The starting design, a 71-residue minibinder, lays its second helix across a Knr4/Smi1-like domain-containing protein from unclassified Spirochaetota. Every structure and binding effect described here is computed, not measured.

Target: MGNTYKALKKSFGKYAVPDMLKELCDYWDNNPYYFAGSIEIQADEEHIAHDWFGDIEEGYSKVLPFGIDGAGSLIGFWLYEDGMTPDNAPVIFLSSEGVGSTVIADNLADYLVMLTANRDYVPFDGEFLEYEEEQRGESGEYRAWLKSKFGLDPVDDPEPLWEKGKSRHPDFEEWAESL

Starting design: EIDELLKEVKKKVKNPERFKDYRMLFFRARRIDARRRFLLRRYGKLSEEDKEELKEMKEELVESMKKFLAQ

In silico complex, binder last:
């Protein structure tokens, strides 16, 4: 197991890292230059979530970051109820730009499928970036890996998965703003 | 450099409004680092244009932090 999984396991504390995320860490460690948009798989070793929530425990204690984007936004699990685990939690995007934070996907599998579209979420506009056709082809190895490893089919349009996550978790924005 | 200025900025946070300013400065610093790492991962190196862009972002951030500290 590579350095990414070990760091994530440590930062997750009492929570188990989902098997799918563990396999993604191995993929990432062996393919670190690019796999999907600007996304990096990264443990929150520096406790960036504390700064995002202003050291408010009711906020940062309910988030388990596992990634970042090219603008420094955090991607993680939202454990909004006692007894939740990462295996059944939605994935959230905590914007580094002060606006546009969202439930990005209903669960980890949906998020990994969403990434096959190779389109970064743009929080200012509330939409996904349009990449050149050549850039979309650059995720071919990731798409093949995801299909081979988990039987998950890629998508060209991430928006239906995003809308699914938002509709199933409509209270995230209000919760984040209440803190 | 930037890390040291951010520590000084954080020390001067006395109320929720000043914390919002600190948070924005903190995440601007993260944006610079994330962009640098993305460019290195995506293209294998930083072009001279990339280096100049990152330098300008850093200079603007330092100036913003100094203005915060002067308040």
């Amino acid at each position: 197991m590579g350095n990414t999984y070990k760091a994530l396991k440590k930062s997750f504390g009492k929570y188990a890292v989902p098997d799918m995320l563990k396999e993604l860490c191995d993929y990432w460690d062996n393919n670190p230059y690019y796999f999907a948009g600007s996304i990096e798989i990264q443990a929150d070793e520096e406790h960036i979530a504390h700064d995002w929530f202003g050291d408010i425990e009711e906020g940062y204690s309910k988030v388990l970051p596992f990634g970042i984007d090219g603008a420094g936004s955090l991607i993680g699990f939202w454990l909004y109820e006692d007894g939740m685990t990462p295996d059944n939690a939605p994935v959230i995007f905590l914007s580094s730009e002060g606006v546009g934070s969202t439930v990005i996907a209903d669960n980890l599998a949906d998020y990994l499928v969403m990434l096959t579209a190779n389109r970064d979420y743009v929080p200012f506009d509330g939409e996904f970036l349009e990449y050149e056709e050549e850039q979309r082809g650059e995720s071919g190895e990731y798409r093949a890996w995801l299909k081979s490893k988990f039987g998950l089919d890629p998508v060209d349009d991430p928006e239906p998965l995003w809308e699914k996550g938002k509709s199933r978790h409509p209270d995230f924005e209000e919760w984040a703003e209440s803190l | 450099e930037i890390d040291e200025l951010l520590k000084e900025v954080k020390k001067k946070v006395k109320n929720p409004e000043r914390f919002k300013d600190y948070r924005m400065l903190f995440f601007r610093a993260r944006r610079i680092d994330a962009r640098r790492r993305f460019l290195l991962r995506r293209y294998g190196k930083l072009s001279e244009e990339d280096k100049e862009e990152l330098k300008e972002m850093k200079e603007e951030l330092v100036e913003s932090m100094k203005k915060f500290l002067a308040q």

At one end of the interface, the binder's K10, Y22, R23, F26 and F27 gather around the target's I48, D51 and W52. The helix then crosses the target's G70–A71 loop, and the binder's R41 reaches target W28, P32 and Y33. Each variant is made from the parent, the best design so far, and compared with it.

What does R31A do, shortening a binder arginine that rests on target A71?

Prediction: Computed binding goes up, and this becomes the parent. Alanine still touches A71, which suggests that a methyl group is enough beside this loop.

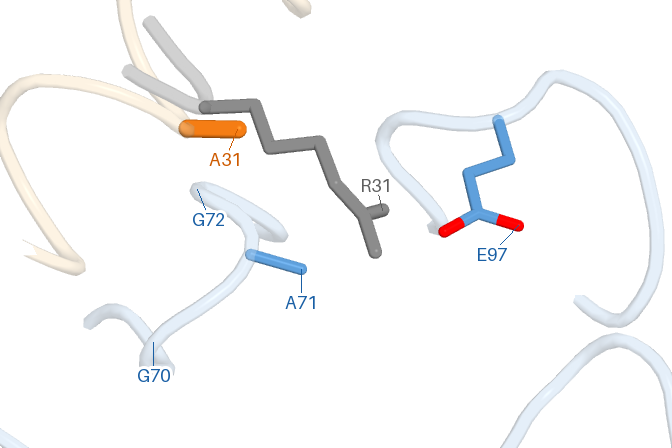
R31A near target G70, A71 and G72, with the old side chain gray, the new one orange and target residues blue. Throughout, dashed lines are the polar contacts of just the one model drawn; some don't hold up in repeat predictions, and the text doesn't count them.

What about F27Q + R35N + F38M? Binder F27 packs against target I48, W52 and S96, R35 grazes target G70, and F38 meets target S38.

Prediction: Computed binding goes down. Q27 hydrogen-bonds to the target's S95 backbone but leaves I48 and W52, while the other two positions keep their partners. Lost hydrophobic packing is a plausible cause, though not isolated.

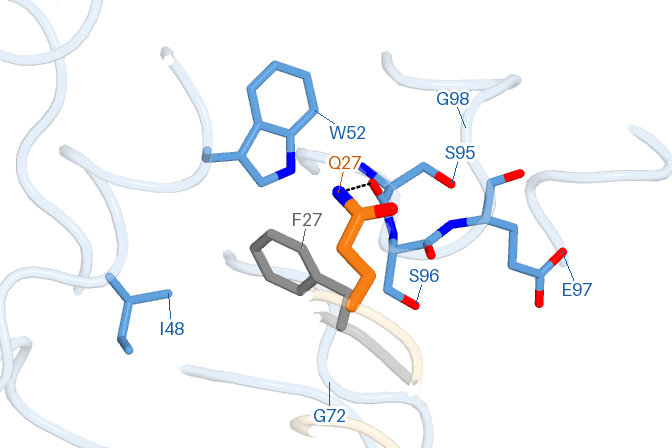
F27Q among target I48, W52, S95 and S96.

How does F19M + R30Y + F38M + R42K fare? The original residues touch, respectively, target F53 and G54, I48, S38, and Y34 and E138.

Prediction: Computed binding falls sharply, with no reliable placement of the binder. Four simultaneous edits leave the cause open.

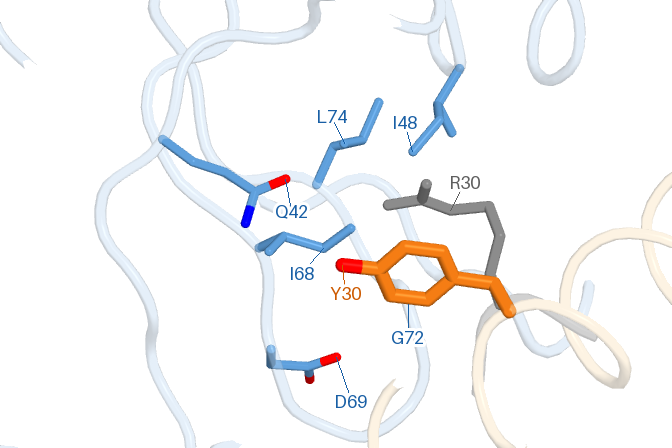
R30Y near target I48, I68 and L74.

And K10T + R23K + F26E + R30I? Binder K10 forms a salt bridge with target D51, R23 holds target W52, F26 covers I48 and D51, and R30 meets I48.

Prediction: Again computed binding goes far down, and the pose is uncertain. Removing a positive charge and adding a negative one beside D51 may create repulsion.

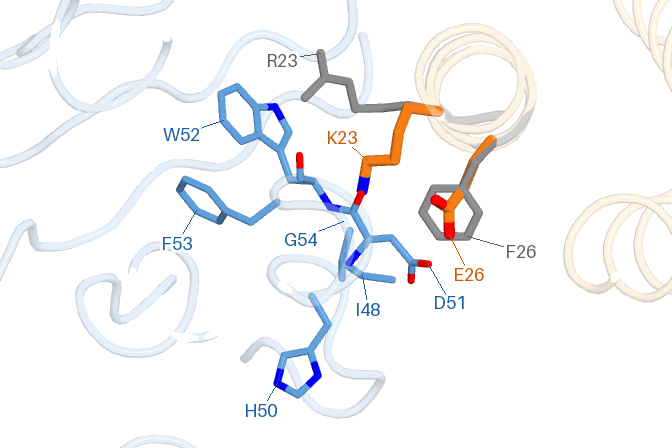
R23K + F26E laid onto the parent's pose, near target I48, D51 and W52.

What happens with R30Y alone, replacing the binder arginine that lies against target I48?

Prediction: This one edit sends computed binding steeply down and leaves no dependable pose. A rigid ring may suit these surroundings less well than a flexible, charged chain, and it could account for the earlier loss with R30Y.

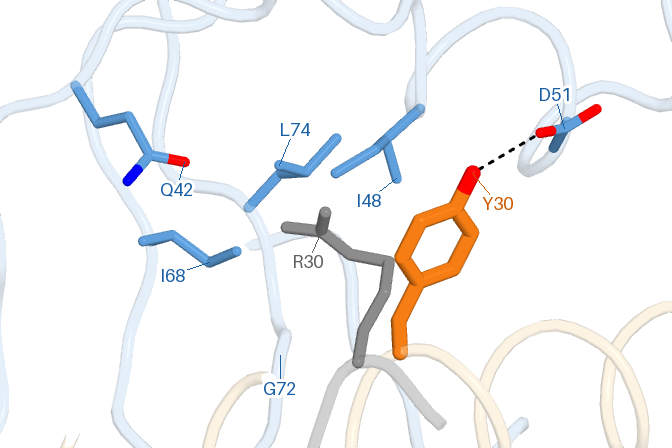
R30Y beside target Q42, I48 and D51.

Does K7E + M24R + R30Y behave differently? Binder K7 and M24 have no consistent partner here, and R30 touches target I48.

Prediction: Computed binding drops heavily, with the placement still unresolved. The added edits do not rescue the tyrosine, and their own effects cannot be read.

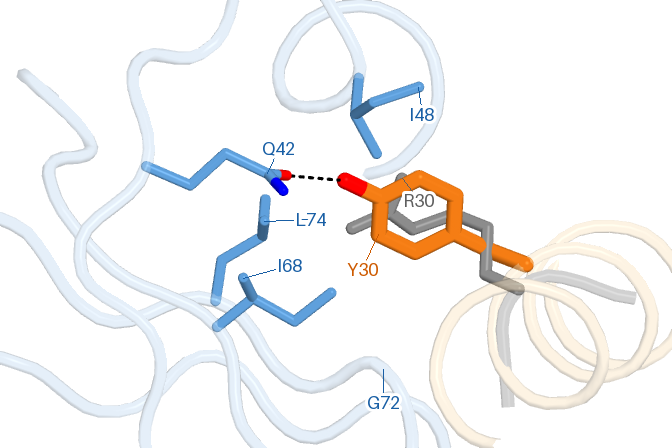
R30Y with target I48, G72 and L74.

What follows from A34V + R35Q + F38M + Y43K? Binder A34 sits on target G70, R35 brushes it, F38 contacts target S38, and Y43 has no regular partner.

Prediction: Computed binding rises, and all four edits enter the parent. V34 reaches target I68 as well as G70, Q35 still skims G70, and M38 meets target Y34. Valine may fill space that alanine left, but no edit can claim the gain alone.

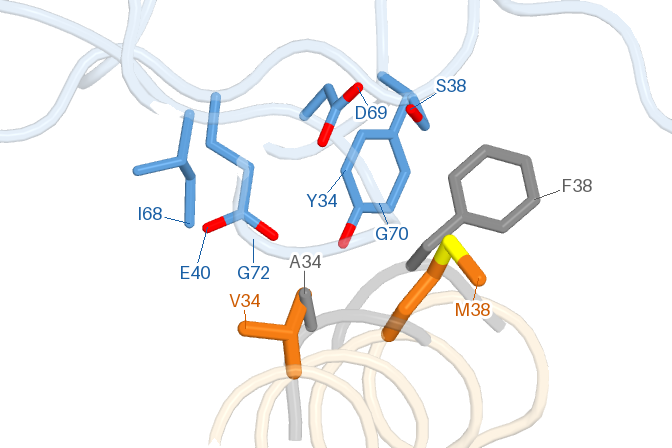
A34V + F38M near target Y34, S38, I68 and G70.

Where does F26Y + R30L + V34W + R37Q lead? Binder F26 and R30 share target I48, F26 also meets D51, V34 covers I68 and G70, and R37 pairs with target E40.

Prediction: The result is a large fall in computed binding. L30 keeps I48, W34 adds E40, and Y26 hydrogen-bonds to D51 but leaves I48. Q37 loses E40, binder K10 loses its salt bridges to target D51 and D55, and binder Y22 its bond to D51. These losses probably outweigh the additions.

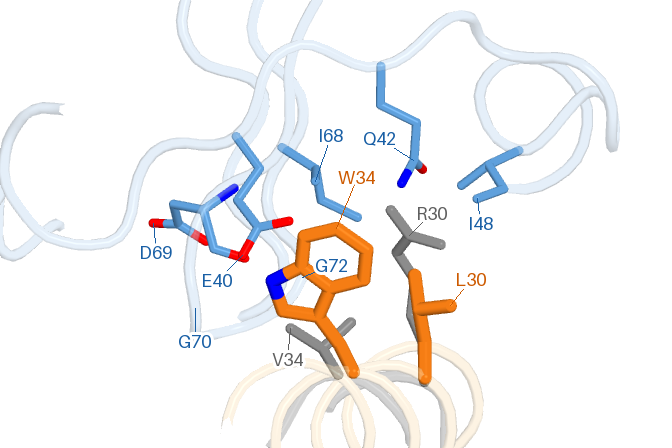
V34W + R30L among target E40, I48, I68 and G70.

What of M24R + R36E + K67E? Binder M24 now lies against target E97, while R36 and third-helix K67 make no lasting target contact.

Prediction: Up goes computed binding, and this variant becomes the parent. R24 only grazes target S96 and E97, the glutamates remain without target partners, and binder Y22 gains packing on target D51. A positive charge near E97 may help, but the contacts offer no clear explanation.

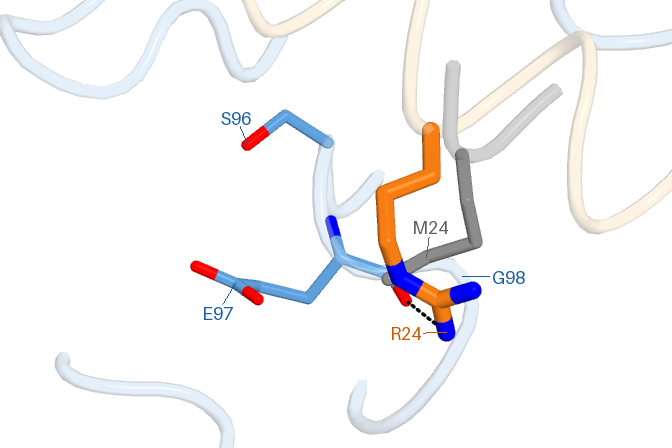
M24R beside target S96, E97 and G98.

How about K10E + F19G + F27Y? Binder K10 bridges target D51 and D55, F19 rests on G54, and F27 nestles among I48, W52, L74 and S96.

Prediction: Computed binding plunges, and no trustworthy pose emerges. Glutamate facing two aspartates, a missing ring and a hydroxyl in a largely hydrophobic pocket could each contribute.

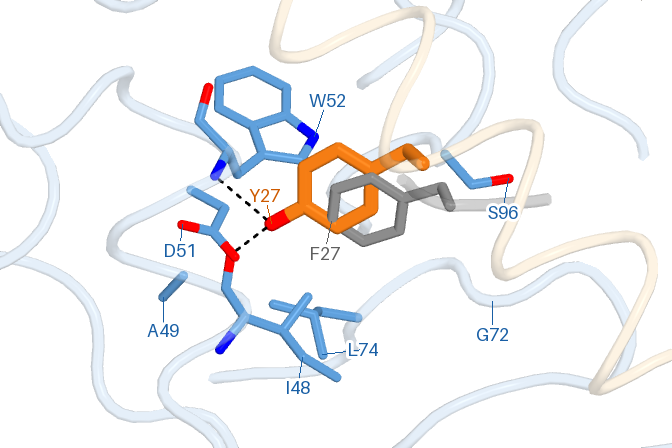
F27Y among target I48, W52, L74 and S96.

What does F19Q + F26W + R30K + M38L bring? The original residues contact, in order, target G54, I48 and D51, I48, and Y34 and S38.

Prediction: Computed binding goes down a long way, without a settled pose. Even similar side chains may fit differently, though the losses cannot be apportioned.

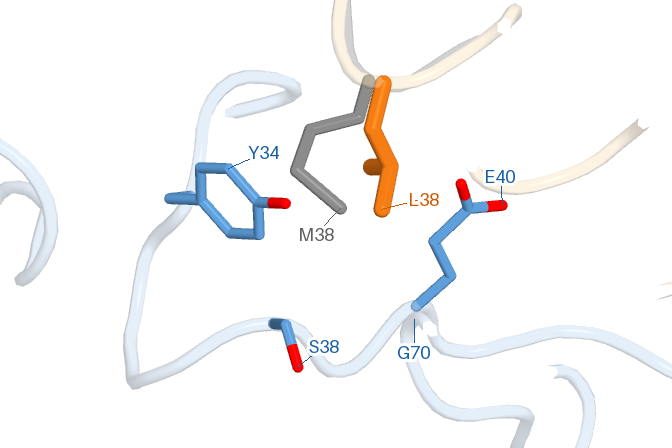
M38L near target Y34, S38 and G70.

What is the effect of R23Y, where the binder arginine packs on target W52 and hydrogen-bonds to its backbone?

Prediction: A steep decline in computed binding follows, and the placement becomes unreliable. Tyrosine presumably cannot reproduce arginine's combination of reach, charge and hydrogen bonding.

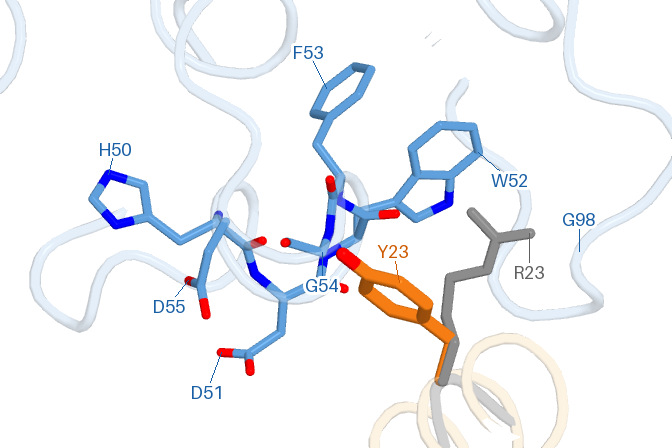
R23Y laid onto the parent's pose, near target D51, W52 and F53.

And V34I + R37F + R41L? Binder V34 touches target I68 and G70, and R37 pairs with target E40. Binder R41 hydrogen-bonds to the target's W28 and N31 backbones and packs on its W28, P32 and Y34.

Prediction: Computed binding sinks far below the parent's, with no convincing pose. Hydrophobic replacements can supply neither arginine's polar bonds, a likely cost.

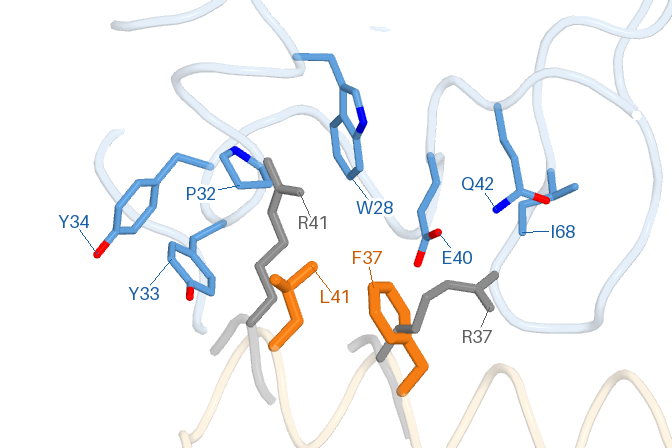
R41L + R37F near target W28, P32, Y34 and E40.

What does R41L do by itself at that same target loop?

Prediction: Computed binding again goes sharply down. The binder still has a pose, but leucine merely brushes target P32 and Y33, and both backbone hydrogen bonds vanish. The site appears to need a long hydrogen-bond donor.

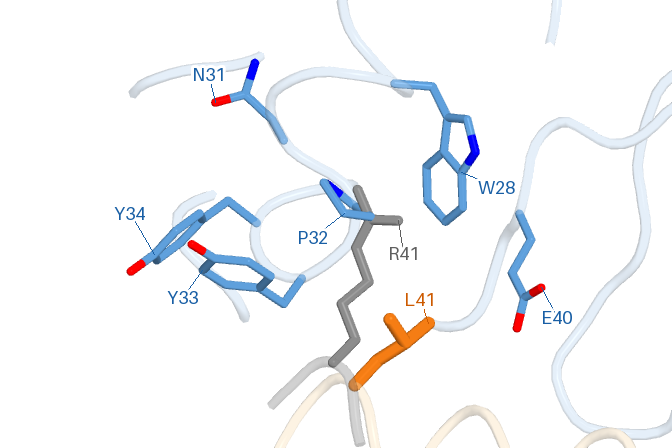
R41L beside target W28, N31, P32 and Y33.

What about L40I, at a second-helix binder position with no steady target partner?

Prediction: Computed binding goes up, and the edit is carried forward. Isoleucine has no steady partner either, so the contacts do not explain the gain.

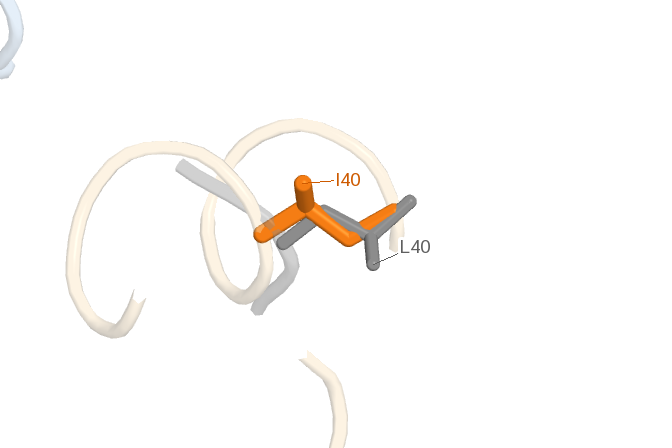
L40I, with no target residue close enough to draw.

How does A31Q + R37Q + R41Y fare? Binder A31 touches target A71, R37 pairs with target E40, and R41 grips the target's W28 and its loop from N31 to Y34.

Prediction: There is a large drop in computed binding, and the pose is unclear. Both arginines' polar bonds are at stake, and glutamine may crowd A71, but these effects are not separated.

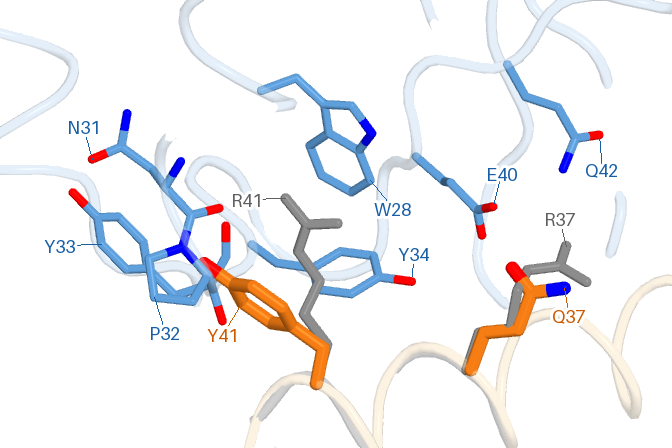
R41Y + R37Q laid onto the parent's pose, near target W28, P32, Y34 and E40.

What comes of V9A + F26I + R30Y? Binder V9 has no stable target contact, F26 covers target I48 and D51, and R30 meets I48.

Prediction: Computed binding goes down, less severely than in the other R30Y variants. Y30 packs on target I48, D51 and I68 and hydrogen-bonds to D51, perhaps using room freed by the smaller I26. However, I26 leaves I48, and binder K10 and Y22 lose D51, which may explain the net loss.

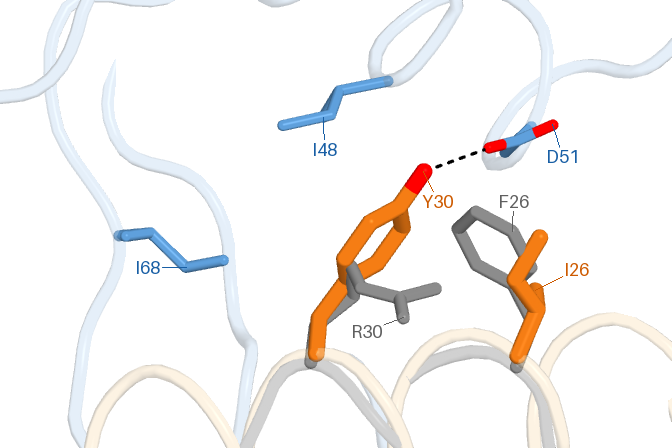
R30Y + F26I near target I48, D51 and I68.

The best design is the parent that emerged from L40I, with computed binding far above the start and a confidently modelled interface. It carries M24R + R31A + A34V + R35Q + R36E + F38M + L40I + Y43K + K67E.

Final design: EIDELLKEVKKKVKNPERFKDYRRLFFRARAIDVQERMLIRRKGKLSEEDKEELKEMKEELVESMKEFLAQ

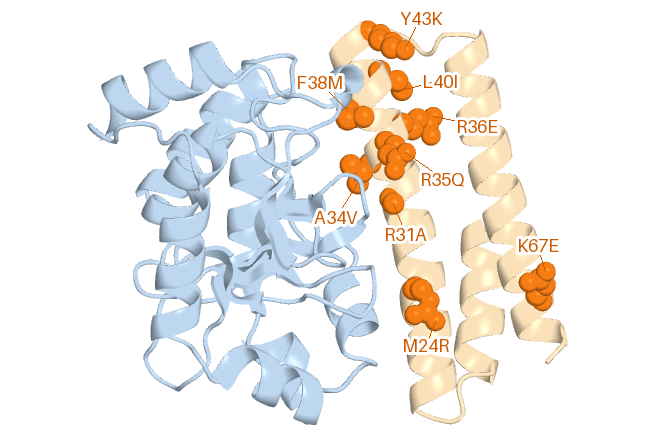
The final complex, with the target pale blue, the binder pale orange and side chains that differ from the start as orange spheres.

What does this target want? The predictions favor arginine at binder positions 23, 30 and 41, against target W52, I48 and the W28–Y34 stretch respectively. Single edits support each most directly: avoid tyrosine at 23 and 30, and leucine at 41. They also favor alanine over arginine at binder position 31, beside target A71.

The remaining preferences rest on combined edits and modelled contacts. Binder K10 and R37 supply positive charge to target D51, D55 and E40, and binder Y22 hydrogen-bonds to D51. Phenylalanines at binder positions 19, 26 and 27 cover target G54 and the patch around I48 and W52. Binder V34 and M38 provide moderate hydrophobic bulk against target I68 and Y34, while binder Q35 bonds to the target's G70 backbone in the final model. The predictions argue against acidic side chains facing D51, and against new packing that comes at the cost of the existing polar bonds.